# Designing a minibinder for a DUF3828 domain-containing protein

The target is a DUF3828 domain-containing protein from Alphaproteobacteria.

Target sequence: MIARRTMGLALALLLASPPVMAQGGTPQAFLEAIYRPYATKGFKGTDYDKTERYFAPPLREAMEKDYAEAKKRNEVPKLDGDPFIDAQDWEITNVSVSAWVTGANTAMGVATFTNFGKPVRVTLELVSTPAGWRITEIKAPSGSLRKLFKLT

Starting binder: MKGKLEIEVTEEKAIVRIYDEETGLLFFMEVKATGSFPPDPPHSQYLLDKEGRRLPVPKEDAKKILEELEKSPEADLPLIKRAMKRLKRLI

Structure prediction before any mutation:
């Protein structure tokens, strides 16, 4: 309902808010920007190590601490694969993303896709920040990121 | 990384190993047909040392292992092509 009314405002937004809409103005747009590239031939993968682009505290901090400690010890980190797709490798089709607001500054998302012929479903918990939407949890068939980093 | 390349391939996965007698390090890589993570912890390639620690694979080792896989009789197998693609991402 609201989206169609913003088309008149969108002419002003096109003049003033260029790719910002693609940068996650809504939780839907934020997740779509993450997942759509996986269906593109030649996509090299999401640089999820750039944690500030995707994750919020406390998850972001736990990931950064784990990477720093692993580097100090010259060991592999606890997460050594792509959490967005629950996999090390991908050949992804049938990407579908849904997101909805659940509170004043919170949202949920669901991504579904096929990877190497197997259906996969991932749920994401999101929080609104001054820099845009950010992830506070990913739950996938292999497990939860918060649980992996021993967060509540 | 120097050692004998050992490859095991089934419909469900490929496993690549090289033991380097000079360093005592074992390279391990698992590629699952589904693309999913191996079981806990979610690692799929590493160097294993004598203390059982899982170490990152250095770029120079990844390059040498890729060269050995490219020469192997298994190089045209789908899961080995995926192993080579994953090694290229480390380089």
């Amino acid at each position: 309902m609201i989206a169609r009314r913003t088309m008149g405002l969108a002419l002003a937004l096109l003049l003033a808010s260029p790719p910002v809409m693609a940068q996650g103005g809504t939780p839907q747009a934020f997740l779509e920007a993450i997942y759509r590239p996986y269906a593109t031939k030649g996509f090299k993968g999401t640089d999820y190590d750039k944690t500030e682009r995707y994750f919020a505290p406390p998850l972001r901090e736990a990931m950064e601490k784990d990477y720093a400690e692993a580097k100090k010890r010259n060991e592999v980190p606890k997460l050594d694969g792509d959490p967005f797709i629950d996999a090390q490798d991908w050949e992804i089709t049938n990407v579908s993303v849904s997101a909805w607001v659940t509170g004043a500054n919170t949202a949920m998302g669901v991504a579904t896709f096929t990877n190497f012929g197997k259906p996969v479903r991932v749920t994401l918990e999101l929080v609104s920040t001054p820099a845009g939407w950010r992830i506070t949890e990913i739950k996938a068939p292999s497990g939860s990121l918060r649980k992996l980093f021993k967060l509540t | 990384m120097k050692g004998k390349l050992e490859i095991e391939v089934t419909e469900e996965k490929a496993i690549v190993r090289i033991y380097d007698e000079e360093t005592g390090l074992l390279f391990f890589m698992e590629v699952k047909a589904t693309g999913s993570f191996p079981p806990d912890p979610p690692h799929s390639q590493y160097l294993l040392d004598k203390e059982g620690r899982r170490l990152p694979v250095p770029k120079e080792d990844a390059k040498k292992i890729l060269e050995e896989l490219e020469k192997s009789p298994e190089a045209d197998l789908p899961l080995i092509k995926r192993a080579m693609k994953r090694l290229k991402r480390l380089i």

Every structure and change in binding described here is predicted, and none is measured.

## The binder's central loop

Q: Do Pro42Ser and Gln45Arg leave predicted binding unchanged?

A: No, it drops sharply from the starting design. The binder's loop residue Pro42 only grazes target Lys78, and strand residue Gln45 grazes target Val76, Asp80 and Gln88. The mutant has no reliable bound structure, so contacts cannot explain the loss.

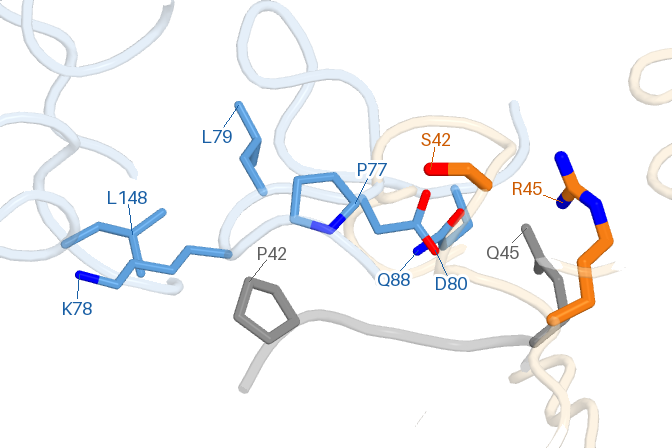
Pro42Ser and Gln45Arg on the earlier pose, with old side chains gray, new ones orange and target residues, including Lys78, Asp80 and Gln88, blue. Only one of the repeated predictions is pictured each time, with dashes for its possible hydrogen bonds; a bond that most other predictions lack is treated as absent in the text.

Q: Are Ser36Ala and Pro41Trp a gain-of-affinity pair?

A: Yes, predicted affinity improves greatly, and this mutant becomes the working design. Loop residue Pro41 had no lasting contact. Trp41 hydrogen-bonds to target Asp86 and lies against the target's Ser142 to Leu145 stretch and Leu148, while binder Asp40 gains a backbone hydrogen bond with target Ser142. Ala36, like the serine, only brushes the target. Tryptophan, with a broad ring and a hydrogen-bond donor, is the likelier contributor, though it is not tested alone.

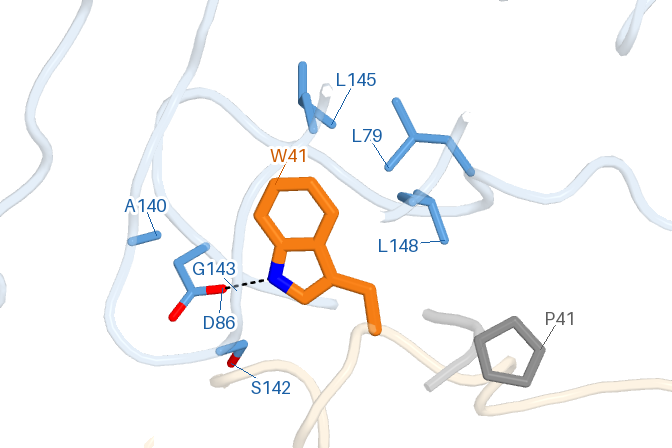
Pro41Trp, with the old binder on the new pose, beside target Asp86, Ser142, Leu145 and Leu148.

## The loop's entrance and the strand before it

Q: Is the Glu30Tyr, Gly35Tyr mutant an improvement over the working design?

A: No, it is predicted to be a large step backward, with no dependable binding arrangement. Binder Glu30, on a strand, scarcely reaches target Gln88, but loop residue Gly35 forms a backbone hydrogen bond with it. Glycine allows close approaches and backbone angles that tyrosine may not.

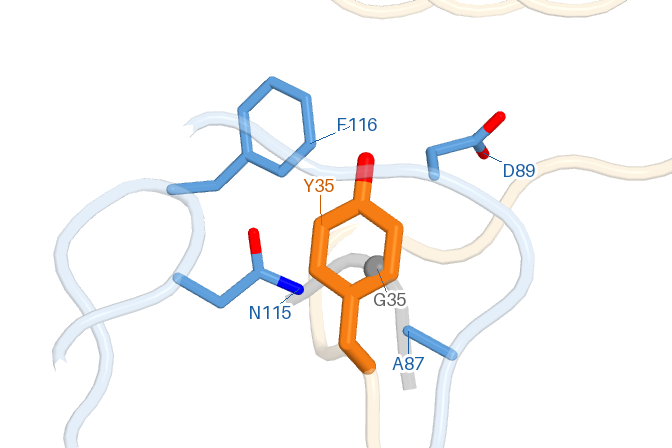
Gly35Tyr near target Ala87, Asp89, Asn115 and Phe116.

Q: Which binds more strongly, the Phe28Tyr, Thr34Asp mutant or the working design?

A: The mutant appears stronger in the prediction and becomes the working design, keeping Ala36 and Trp41. Loop residue Thr34 only skimmed target Asn115, Phe116 and Lys118, whereas Asp34 rests against Lys118 and forms a salt bridge with it. Strand position 28 has no stable target contact either way. The new charge pair plausibly explains the gain, which comes despite binder Arg82 losing its salt bridge to target Asp89.

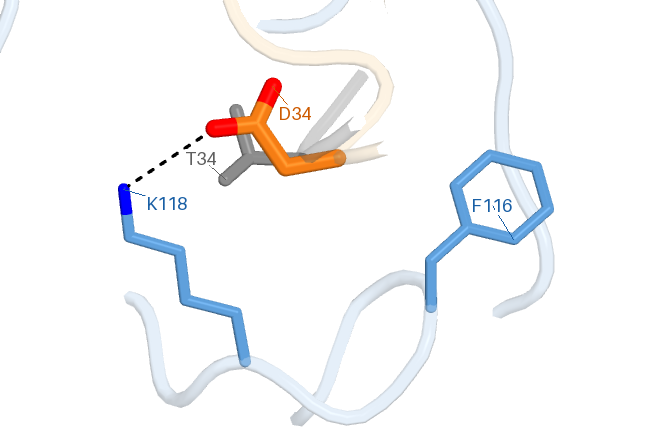
Thr34Asp beside target Phe116 and Lys118.

Q: In what direction, if any, would Asp34Ser and Phe37Tyr move binding?

A: Steeply downward, by prediction. Ser34 gives up the salt bridge to target Lys118. The binder's loop residue Phe37 sits against target Gly81 and Asp86 to Gln88, with backbone hydrogen bonds to Asp86 and Ser142. Tyr37 adds hydrogen bonds to the target backbone from Asp80 to Asp82 but loses the one to Asp86. The lost charge pair, the cost of burying a hydroxyl, or both could be responsible.

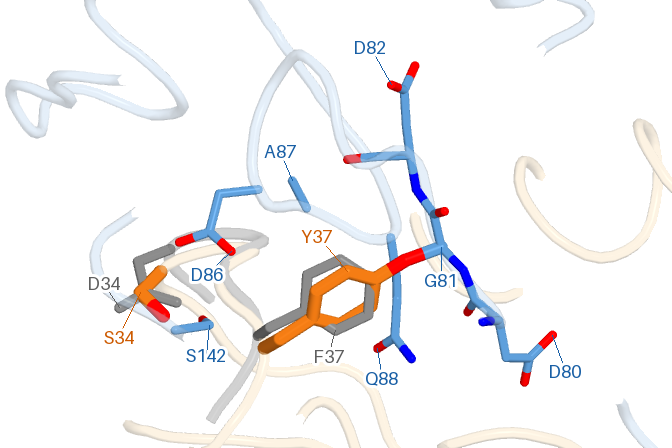
Phe37Tyr and Asp34Ser, with target Asp80 to Asp82, Asp86 to Gln88 and Ser142.

Q: Does binding stay the same with Lys32Pro and Asp34Glu?

A: No, predicted binding falls a long way. Glu34 keeps the salt bridge to target Lys118, and binder position 32 has no lasting contact before or after, so the contacts leave this unexplained. Proline lacks a backbone NH and may disrupt the strand at 32, though the longer glutamate cannot be cleared.

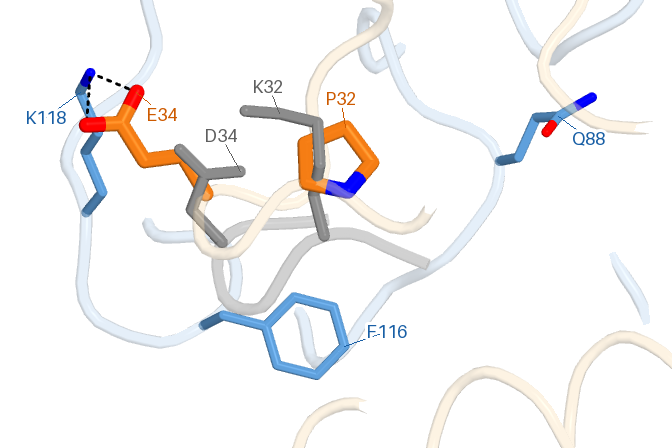
Asp34Glu and Lys32Pro near target Gln88, Phe116 and Lys118.

## Along the loop and into the neighboring strand

Q: Do His43Gln and Lys64Arg raise affinity?

A: No, they are predicted to reduce it. In the loop, Gln43 preserves the histidine's contact with target Val76 and its hydrogen bond to the Pro77 backbone, and also reaches target Asp80. Helix position 64 stays out of contact. However, binder Phe37 and Asp40 lose their backbone hydrogen bonds to the target, suggesting a shifted loop. Salt bridges gained from binder Arg82 and Arg89 to target Asp89 do not rescue it.

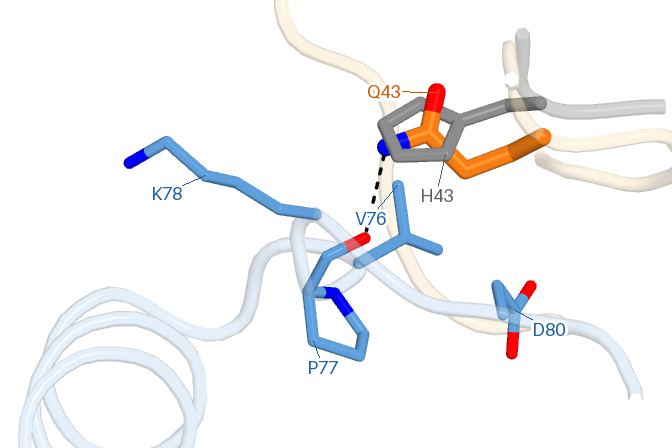
His43Gln beside target Val76, Pro77, Lys78 and Asp80.

Q: Does the Asp40Phe, Trp41Arg mutant improve on the working design?

A: No, it is a predicted step backward. Neither new loop residue holds on to the target. Gone are the backbone bond from binder position 40 to target Ser142, all the tryptophan's contacts, and binder Phe37's backbone bonds. Arginine is long, but its charged tip is probably a poor substitute for a ring beside target Leu145 and Leu148.

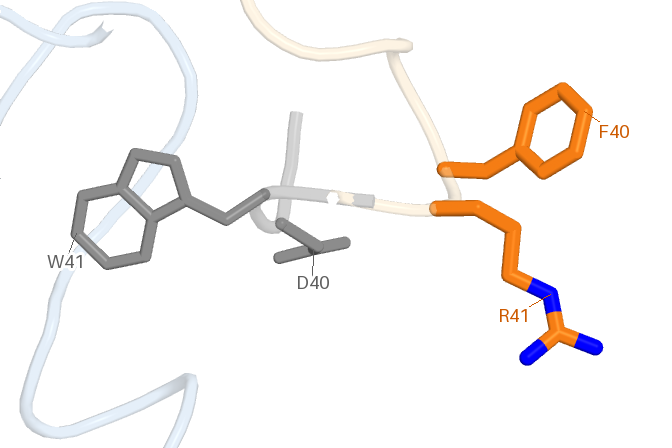
Trp41Arg and Asp40Phe, with the old binder on the new pose and no target residue close enough to draw.

Q: How does the Phe37His, Pro56Asn mutant rank against the working design?

A: The working design is predicted to bind far more strongly. His37 keeps both backbone bonds and adds a hydrogen bond to target Asp80, but no longer lies against target Gly81 and Ala87. Loop residue Pro56 rested on target Asn74 and Glu75, while Asn56 contacts only Glu75, with a hydrogen bond. Binder Trp41 also loses its bond to target Asp86. The new polar bonds seem a poor trade for close packing.

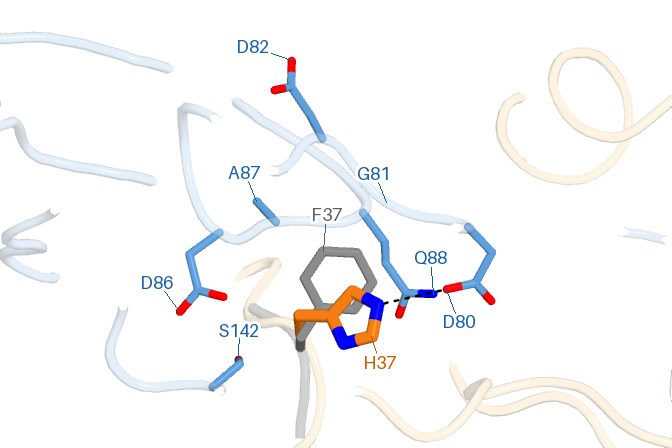
Phe37His among target Asp80 to Asp82, Asp86 to Gln88 and Ser142.

Q: Which way, if at all, would Gly35Phe and Asp40Ser shift binding?

A: Far downward, in the prediction. Phe35 loses glycine's backbone bond to target Gln88. Ser40 touches target Leu148 but loses the backbone bond to Ser142, and binder Phe37 and Trp41 both lose their bonds to target Asp86. As with tyrosine, a ring at 35 may keep the loop from seating.

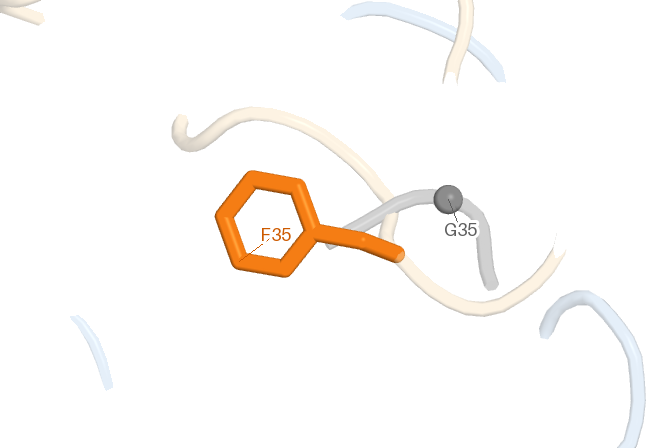
Gly35Phe, with the old binder on the new pose and no target residue within drawing range.

Q: Do Pro38Thr and Arg54Met leave binding where it is?

A: No, predicted binding goes down. Loop residue Pro38 hardly met the target, whereas Thr38 lies against target Pro141 and Ser142. On a strand, Met54 keeps arginine's backbone bond with target Val76 and adds packing there. Yet binder Trp41 loses its bond to target Asp86 and its contact with Ser144. Removing the proline may loosen the loop that positions it.

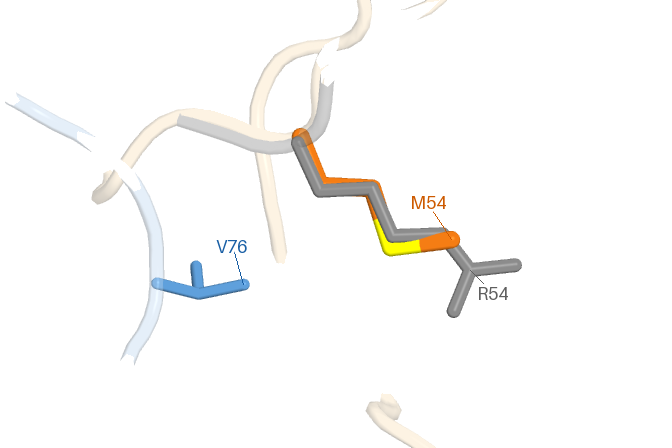
Arg54Met beside target Val76.

Q: Is the combination of Gly35Tyr and Phe37Ala a gain in affinity?

A: No, predicted affinity is greatly reduced. Tyr35 loses the backbone bond to target Gln88, and Ala37 only grazes target Asp86 and Ala87, seemingly too small to fill phenylalanine's place. Binder Asp40 and Trp41 lose their hydrogen bonds too. Shrinking one residue does not compensate for enlarging the other.

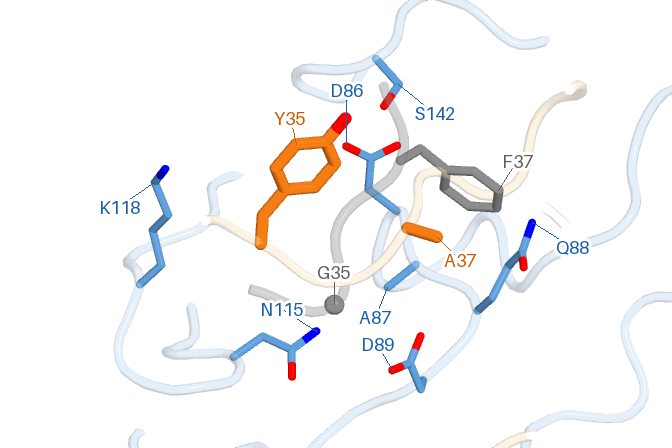
Phe37Ala and Gly35Tyr near target Asp86 to Asp89, Asn115 and Lys118.

## The flanking strands, loop and helix

Q: Is the Arg53Met, Arg86Phe mutant better than the working design?

A: No, it is predicted to be weaker. Strand residue Arg53 lay against target Glu75, a contact that Met53 loses. On the binder's second helix, Phe86 touches target Asp80 and Gln88 but cannot replace arginine's salt bridge to target Asp89. Binder Trp41 again loses its bond to target Asp86. Both mutations remove positive charge beside acidic target residues, a plausible cost.

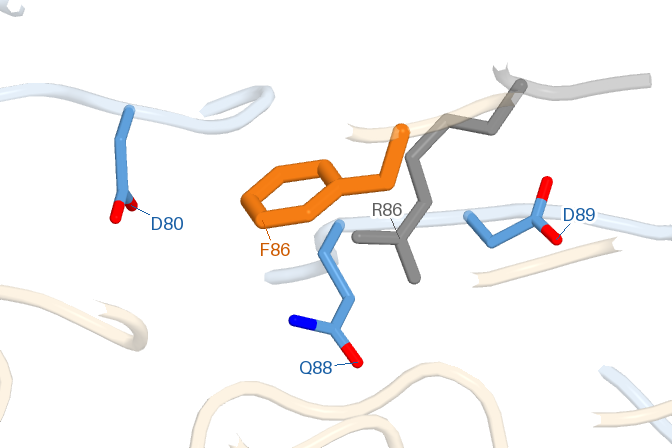
Arg86Phe near target Asp80, Gln88 and Asp89.

Q: Between the Glu30Asp, Arg53Asn mutant and the working design, which binds more strongly?

A: The working design, by a wide predicted margin. Asp30 only brushes target Gln88, while Asn53 loses the contact with target Glu75. Binder His43 comes away from target Val76 and Pro77, and Phe37 loses its backbone bond to target Asp86. Arginine's reach and charge may help anchor this edge, although neither replacement at 53 is tested alone.

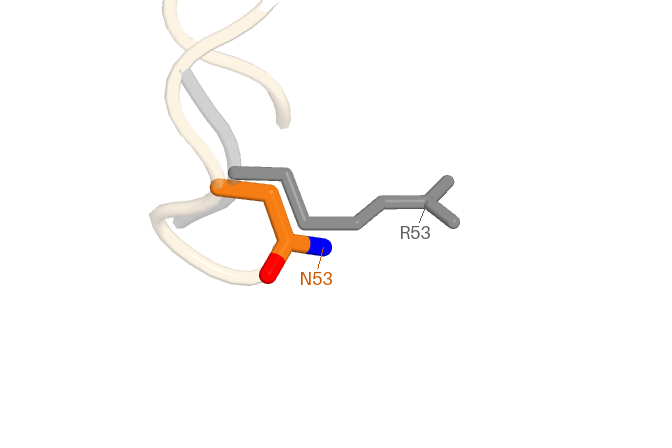
Arg53Asn, with the old binder on the new pose and no target residue near enough to show.

Q: In what direction, if any, would Phe37Leu and Pro56Val take binding?

A: In neither: predicted binding stays about level, and the working design is retained. Leu37 reproduces phenylalanine's packing and both backbone bonds. Val56 lies against target Glu75 and Val76 and forms a backbone bond with Asn74. Binder Asp40 gains a salt bridge to target Lys147, while binder Arg89 leaves target Trp90. Position 37 thus appears to need nonpolar bulk, though not necessarily a ring.

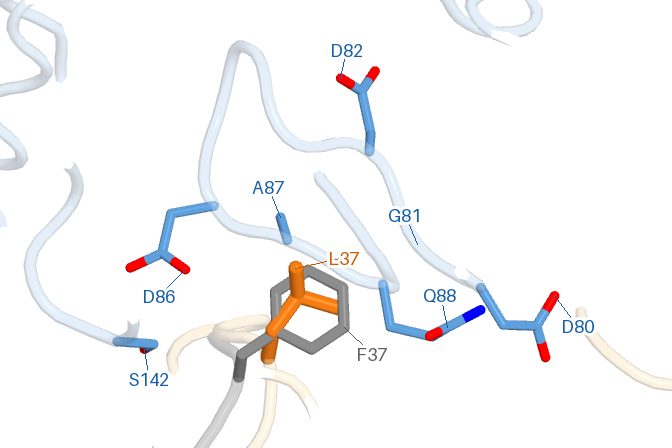
Phe37Leu among target Asp80 to Asp82, Asp86 to Gln88 and Ser142.

Q: Is binding unchanged by Val31Thr and Leu55Phe?

A: No, it is predicted to go down. Both positions are on binder strands. Thr31, like valine, barely reaches the target, while Phe55 turns leucine's glancing contact into packing against target Glu75. Binder Phe37 loses its backbone bond to target Asp86, and the salt bridge to target Asp89 passes from binder Arg86 to Arg82. The mutations may act indirectly, through the binder's fold.

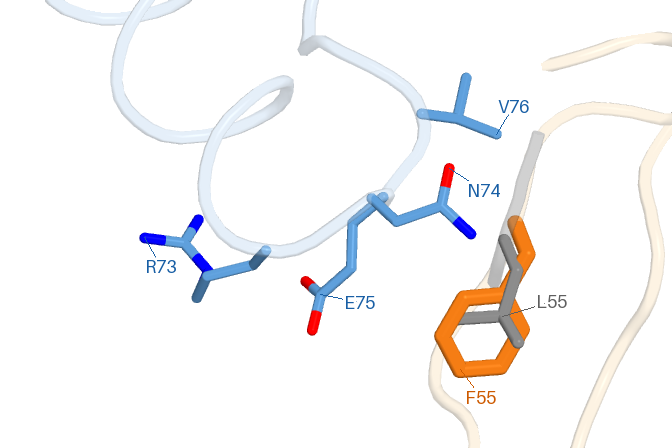
Leu55Phe beside target Arg73, Asn74, Glu75 and Val76.

## The whole interface

The best design carries Phe28Tyr, Thr34Asp, Ser36Ala and Pro41Trp. It is predicted to bind far better than the starting design, with a confidently modelled interface.

Final binder: MKGKLEIEVTEEKAIVRIYDEETGLLFYMEVKADGAFPPDWPHSQYLLDKEGRRLPVPKEDAKKILEELEKSPEADLPLIKRAMKRLKRLI

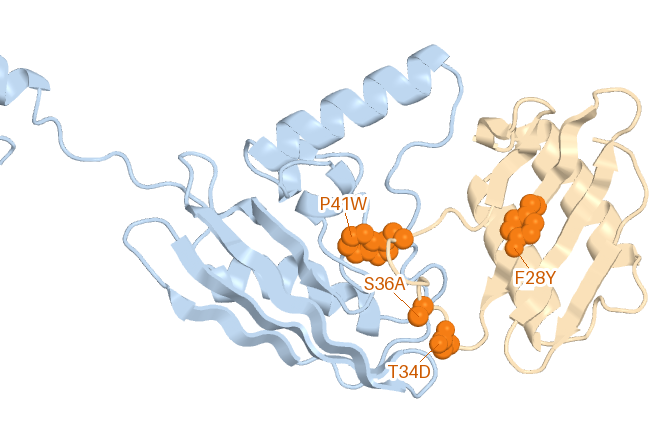
The final complex, with the target pale blue, the binder pale orange and side chains that differ from the start as orange spheres.

Q: What does this target want from a binder?

A: The predictions favor a binder loop seated closely against the target's loops. That means aspartate at 34 for target Lys118, glycine at 35 for the backbone bond to target Gln88, and phenylalanine or leucine at 37 against target Gly81 and Asp86 to Gln88. Tryptophan at 41 bonds to target Asp86 and covers Leu145 and Leu148, with binder Asp40 bonded to the backbone of target Ser142.

On the flanks, they favor keeping binder His43 and the backbone of 54 against target Val76, Arg53 beside target Glu75, proline or valine at 56, and Arg86 paired with target Asp89.

They disfavor rings at 35, small or polar side chains at 37, proline in the strand at 32, and replacing the prolines at 38 and 42. Because the mutations come in pairs, these single-position lessons remain inferences. Many weaker mutants add contacts while losing the loop's hydrogen bonds to target Asp86 or Ser142, so the predictions favor preserving those bonds over adding contacts elsewhere.